Engineer: The target is a universal stress protein from an unclassified Arthrobacter, possibly just one domain of it: MEHRIVVGVDGSPSSLLALQWAARLVPTVADLVTAVAAWQVPFTYYEFPVSGWDPKSVARTILSKALDEAFDGEPPPFVSAETRQGPAAGVLIEESRNAEMLIVGSRGHGGFIGLLLGSVSSAVAEHASCAVLIAHEPEKHSPPSGSSIG

The starting design is a 79-residue minibinder: SEKKKKKKRKKIRKAYKKVVEEYEEEIKKDKEKYSEYIMALQAAFALVSKRVLDSDDDDDLSVEEIAKKMKNLFLKILQ

Here is the predicted structure of the unmutated complex.
């Protein structure tokens, strides 16, 4: 069985960094990378349906753009993309059952808004069945020792 | 048991601290690669920690043995 890294992708800069690191870790850590975007039908859709809106298609677009951006339009052949229905943390925890490592982005200082906010990364770190790596954006100045861990 | 896992976690943290201290000055000097070194360290930490915690073997790995595993993986990732 080939070893797999799963990457949680929401299109944020830290999730792009997570994709790049996942590819960097092949072949040292794993053989394949699966980029996963979670999607749900919002509760408000059942009260106020919007014709033509498709959250799965939005998630697929996020994945396509993220792969293009992370790899300058040339994603490695060992990287694949999948959408999964469900809350982001639950989806990623389930994917971790068959992964060597799960990589997710963290919320950056001053305005990270993606699906991978600190609550998702915390839940994943606590409950995943595999090793978890949290990708952090570099700070804009040189921090004191230890300030960027977490 | 939870008691054994707690003991393992303490050893893992000590091992990580040793590896970080060994390379801290080198990492700080190379400002262009600082983020790369930190991510490689964290990847090595995550992988070695999971493997040590998941071991049903009651082999009593020392802090030094765990640190060596982390260091070797860290250096391999940087290649």
């Amino acid at each position: 069985m080939e070893h797999r890294i799963v990457v949680g992708v929401d299109g944020s800069p830290s999730s792009l960094l997570a994709l790049q690191w996942a590819a960097r870790l092949v072949p040292t850590v794993a053989d394949l990378v699966t980029a996963v975007a979670a999607w749900q039908v919002p509760f408000t859709y059942y009260e106020f349906p919007v014709s033509g809106w498709d959250p799965k298609s939005v998630a697929r677009t996020i994945l396509s753009k993220a792969l293009d951006e992370a790899f300058d339009g040339e994603p490695p052949p060992f990287v694949s993309a999948e959408t999964r229905q469900g809350p982001a943390a639950g989806v990623l925890i389930e994917e971790s059952r068959n992964a060597e490592m799960l990589i997710v982005g963290s919320r950056g200082h001053g305005g990270f808004i993606g699906l991978l906010l600190g609550s998702v990364s915390s839940a994943v770190a606590e409950h995943a069945s595999c090793a978890v790596l949290i990708a952090h954006e570099p700070e804009k100045h040189s921090p004191p020792s230890g300030s960027s861990i977490g | 048991s939870e008691k054994k896992k707690k003991k393992k976690r303490k050893k893992i943290r000590k091992a990580y601290k040793k590896v970080v201290e060994e390379y801290e000055e080198e990492i700080k000097k190379d400002k262009e690669k600082y983020s790369e070194y930190i991510m490689a360290l964290q990847a090595a930490f995550a992988l070695v920690s999971k493997r040590v915690l998941d071991s049903d073997d009651d082999d009593d790995l020392s802090v030094e043995e765990i640190a060596k595993k982390m260091k070797n993986l860290f250096l391999k990732i940087l290649q």

Where does it sit?

Analyst: Its second helix lies across a largely hydrophobic surface, formed by the target's helical W21 and L25, strand residues M101, A131, L133 and A135, and loop residue V29. The binder's M39, A43 and L47 cover this patch, with I77 reaching L25 from the third helix. Around it, binder E36 and R51 form salt bridges with target R24 and E100, and binder K50 hydrogen-bonds to the backbone of target S129. All structures and binding outcomes here are computer predictions, not measurements.

Engineer: What does L78D do, near the end of the binder's third helix?

Analyst: It gives a predicted loss. L78 only grazes target R24, and although an aspartate could in principle pair with that arginine, D78 makes no lasting contact. Binder A40 picks up target W21, but K76 loses target T28, so the new charge may unsettle the helix end. The starting design remains the parent sequence.

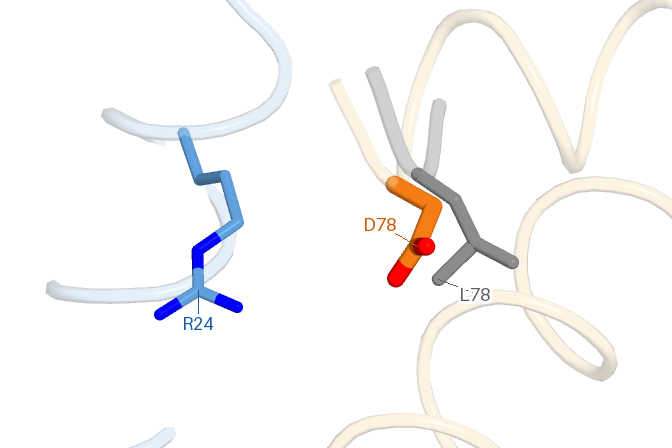
L78D beside target R24, with the old side chain in gray, the new one in orange and target residues in blue. Each close-up shows one of several predicted models, with close polar atoms joined by dashes; the text counts only contacts that most of the models share.

Engineer: How about A43G/L73H?

Analyst: The modelled interface deteriorates sharply, and no reliable binding pose emerges. In the parent, A43 rests against target L133, and L73, on the third helix, brushes T28. Glycine removes a methyl group and tends to weaken helices, while histidine makes a hydrophobic position more polar. Either could be responsible.

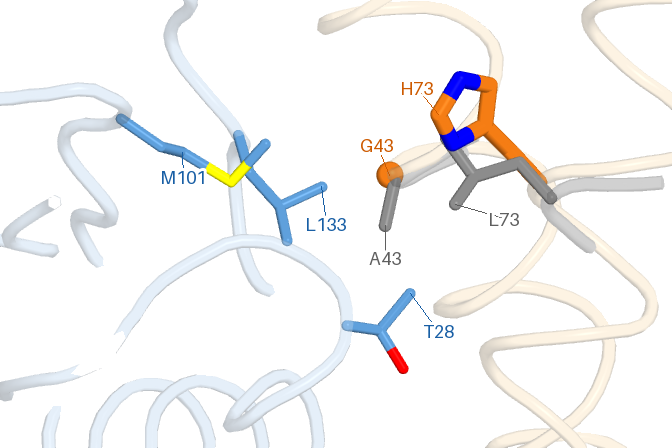
A43G/L73H with target T28, M101 and L133.

Engineer: And S62T, in a binder loop?

Analyst: Predicted binding is essentially unchanged. Neither serine nor threonine holds a contact with the target, so the extra methyl group has little to act on. The parent keeps its serine.

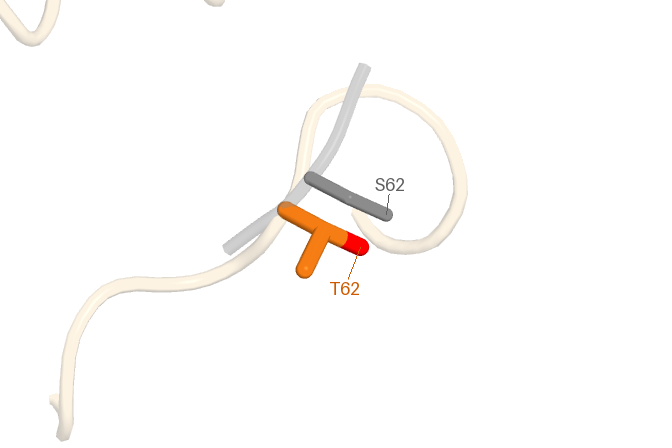
S62T, with no target residue near enough to draw.

Engineer: What happens with K31E/S35H/Q42F/D56E?

Analyst: That variant is predicted to bind more weakly. On the second helix, S35 only skims target P138, whereas H35 packs against it and hydrogen-bonds to the H136 backbone. Q42 lightly touches target L133, I134, H136 and I149, but F42 retains only a glance at L133. E31 grazes target P143, and loop position 56 stays out of contact. The phenylalanine may suit its surroundings poorly, but the mutations cannot be judged separately here. A new hydrogen bond does not guarantee a better variant.

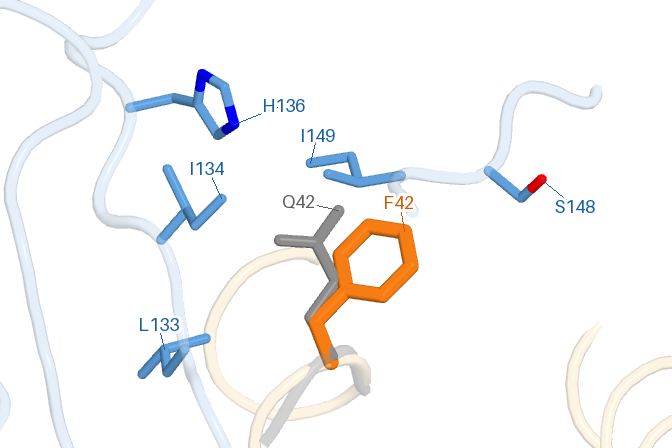
Q42F with target L133, I134, H136, S148 and I149.

Engineer: What about K31Q alone?

Analyst: The prediction stays level, and so the parent stands. Neither side chain engages the target steadily, and removing this positive charge appears to matter little.

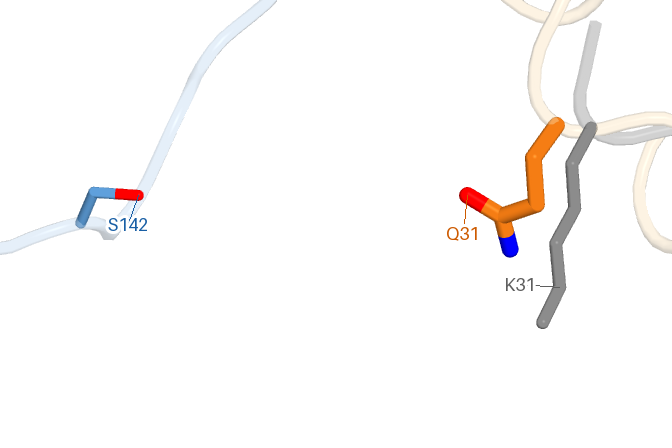
K31Q near target S142.

Engineer: And K31E/Q42D?

Analyst: The modelled interface improves, making this the parent sequence. E31 has no stable target contact, while D42 lightly touches L133 as well as S145 and G146 in the target's C-terminal tail. The pose shifts, bringing binder I38 against target P144 and binder F45 against G146. A short, polar residue at 42 may accommodate that arrangement, though the gain belongs to the pair.

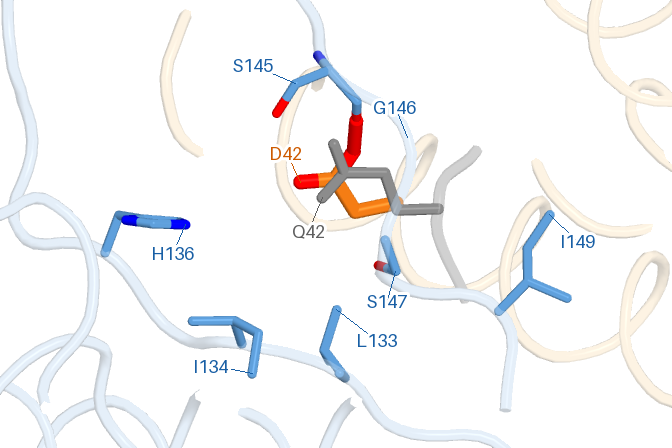
Q42D with target L133, I134, H136, S145, G146, S147 and I149.

Engineer: How does F45M fare on that new parent?

Analyst: There is no real predicted difference. F45 lies against target G146 and I149, and M45 against S147 and I149. One hydrophobic side chain seems able to stand in for the other, and the parent keeps F45.

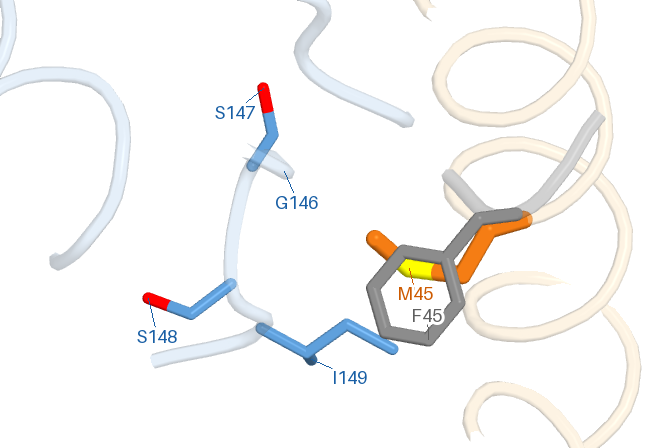
F45M with target G146, S147, S148 and I149.

Engineer: What comes of Y16I/V20A/E31Q/F45G?

Analyst: A large predicted loss, with no dependable pose. In the parent, Y16 on the first helix meets target P144 and G146, and F45 also lies on the tail, while V20 and E31 have no steady target contact. Shrinking several hydrophobic side chains and putting glycine into the main binding helix could damage the binder's own fold, so the tail contacts need not be the explanation.

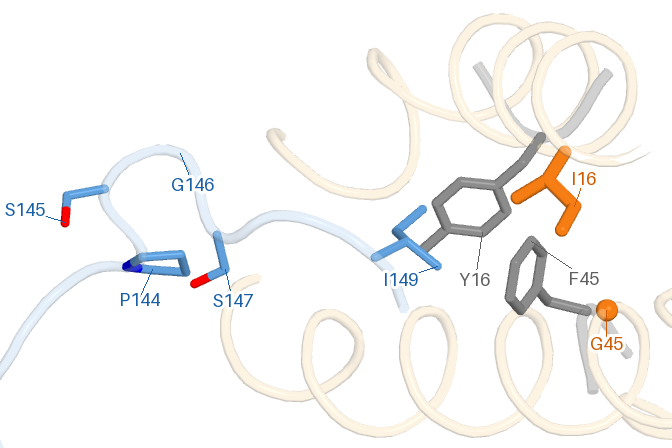
Y16I and F45G with target P144, S145, G146, S147 and I149.

Engineer: And K7R/Y16K/I38V/D42F?

Analyst: Together they are predicted to destabilize the complex. K16 and V38 give up the tail contacts that Y16 and I38 make, and F42 grazes only target L133, without the aspartate's touch on S145 and G146. Position 7, on the first helix, stays clear of the target. Phenylalanine at 42 again appears in a losing variant, which casts suspicion on it without isolating it.

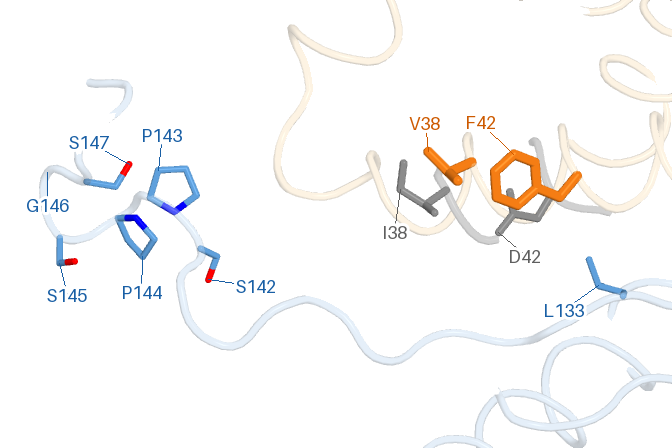
D42F and I38V with target L133 and the stretch from S142 to S147.

Engineer: What does F45E do?

Analyst: It is predicted to bind more tightly, and it is carried forward. The contacts do not readily explain why. E45 abandons the phenylalanine's packing on target G146 and I149, binder I38 leaves P144, and binder I77 loses its backbone hydrogen bond to R24, while A40 gains target W21. The tail packing at 38 and 45 thus looks dispensable, and the helix may settle better on the main patch without it.

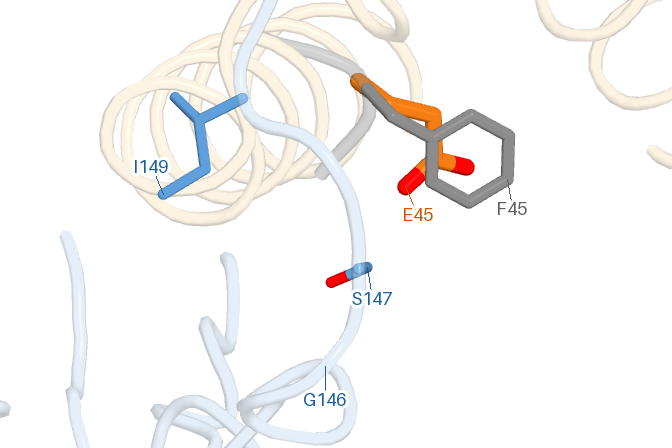
F45E with target G146, S147 and I149.

Engineer: How about M39I/A40Y/A43I/R51E, all on the second helix?

Analyst: Predicted binding falls steeply, leaving no trustworthy pose. In the parent, M39 spans target W21, L133 and A135, A40 meets W21, and A43 sits against L25 and L133. R51 by now has no steady partner. Alanines allow a helix to approach closely, so tyrosine and isoleucine probably crowd the surface, and a branched isoleucine may lack the reach of M39. No single mutation can be blamed.

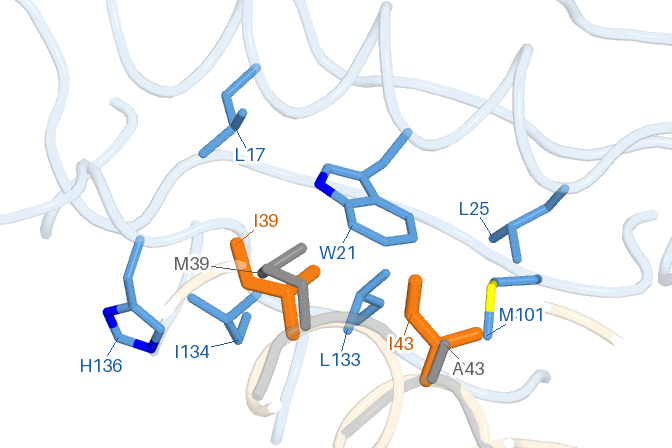
M39I and A43I, overlaid on the parent's pose, with target L17, W21, L25, M101, L133, I134 and H136.

Engineer: What about just K7R/I38V?

Analyst: The predicted outcome is about even, although the pose moves, and the parent is retained. Neither position holds a target contact before or after. These conservative changes are tolerated here, which points toward Y16K or D42F in the earlier loss, though that parent still had I38 on the tail.

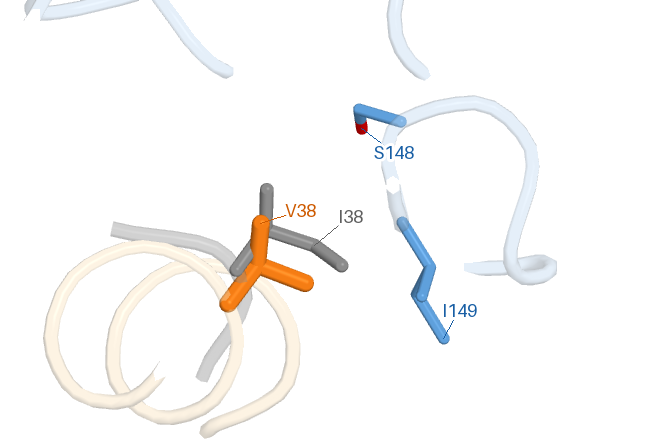
I38V with target S148 and I149.

Engineer: And E31K/S35Y/L47V/L73F?

Analyst: This variant is predicted to bind far more weakly, despite added contacts around the edge. K31 packs against target P143, Y35 against H136 and P138, and F73 against T28. As the pose shifts, binder K50 meets target E100 and I77 regains its hydrogen bond to R24. However, L47 reaches target V29, M101 and A131, whereas the shorter V47 keeps only V29. Binder A40 also loses W21, A43 loses L133, and K50 loses its bond to the S129 backbone. Peripheral gains apparently cannot make up for a loosened center.

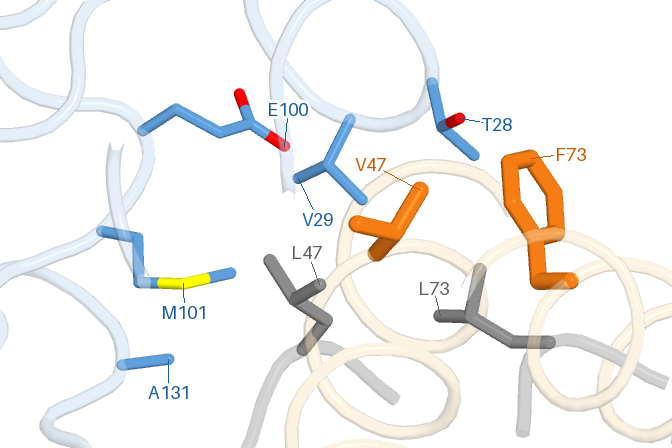
L47V and L73F with target T28, V29, E100, M101 and A131.

Engineer: What is the result of K6E/S35H/V52I/D56E?

Analyst: A predicted gain, and this becomes the parent sequence. S35 packs only on target P138, while H35 also reaches L17 and hydrogen-bonds to the H136 backbone. Its ring offers both a packing surface and a polar nitrogen. Positions 6, 52 and 56 stay off the target, so histidine is the likeliest contributor, though indirect effects are possible. S35H and D56E also appear in the losing variant with Q42F, so the surrounding sequence matters.

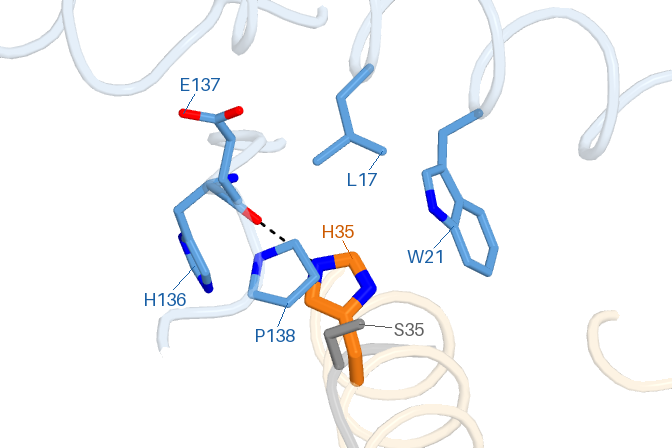
S35H with target L17, W21, H136, E137 and P138.

Engineer: What if that position changes alone, as H35I?

Analyst: The modelled interface deteriorates greatly. I35 still packs against target P138, but it loses L17, and its side chain cannot hydrogen-bond to H136. This single mutation shows that the position matters to the prediction, and suggests that hydrophobic bulk cannot replace histidine's shape and polarity.

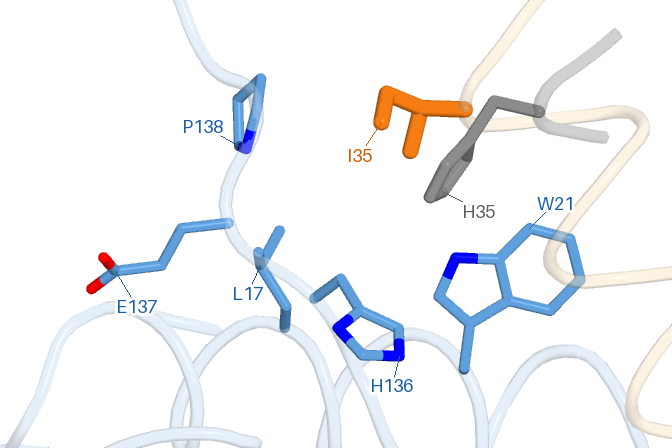
H35I with target L17, W21, H136, E137 and P138.

Engineer: And E36K/L47T?

Analyst: The pair is predicted to destabilize the complex severely. K36 still lies against target W21, but the salt bridge to R24 gives way to neighboring positive charges. T47, like the valine before it, keeps V29 and loses M101 and A131. The pose shifts: binder A43 leaves L133, H35 trades L17 and its hydrogen bond for simple packing on H136, and E31 comes against the like-charged target E139. Charge repulsion and poorer hydrophobic filling probably both contribute.

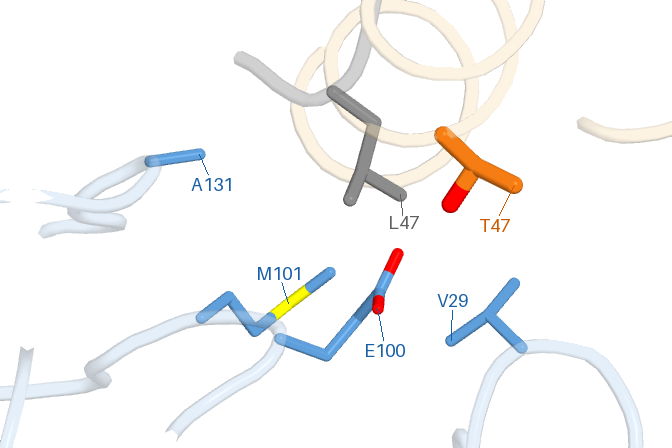
L47T with target V29, E100, M101 and A131.

Engineer: Which design comes out best overall?

Analyst: The one carrying K6E/K31E/S35H/Q42D/F45E/V52I/D56E. It is predicted to bind far more tightly than the start, with a confidently modelled interface.

Its sequence is: SEKKKEKKRKKIRKAYKKVVEEYEEEIKKDEEKYHEYIMALDAAEALVSKRILDSEDDDDLSVEEIAKKMKNLFLKILQ

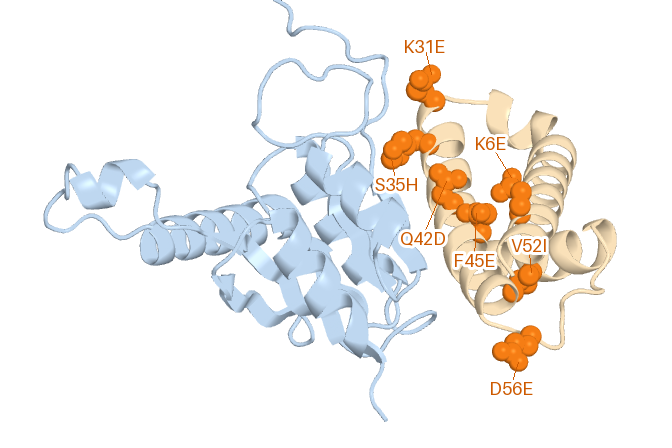
The final complex, with the target in pale blue, the binder in pale orange and side chains that differ from the start as orange spheres.

Engineer: So what does this target want from a binder?

Analyst: The predictions favor a helix fitted closely to the hydrophobic patch. That means a long, flexible M39 across target W21, L133 and A135, small alanines at 40 and 43 against W21, L25 and L133, and leucine at 47 reaching V29, M101 and A131. Binder I77 adds cover over L25 and V29. Around that center, they favor histidine at 35 for target L17, P138 and the H136 backbone, an acidic residue at 36 opposite R24, and lysine at 50 bonding to the S129 backbone. The best design is also acidic at 42 and 45, though neither forms a salt bridge.

Single mutations argue against isoleucine at 35 and aspartate at 78. Combined mutations caution, less decisively, against glycine in the binding helix, bulk at 40, 42 or 43, shorter side chains at 47, and positive charge facing R24. Extra contacts with the target's tail are no reliable route to better predicted binding.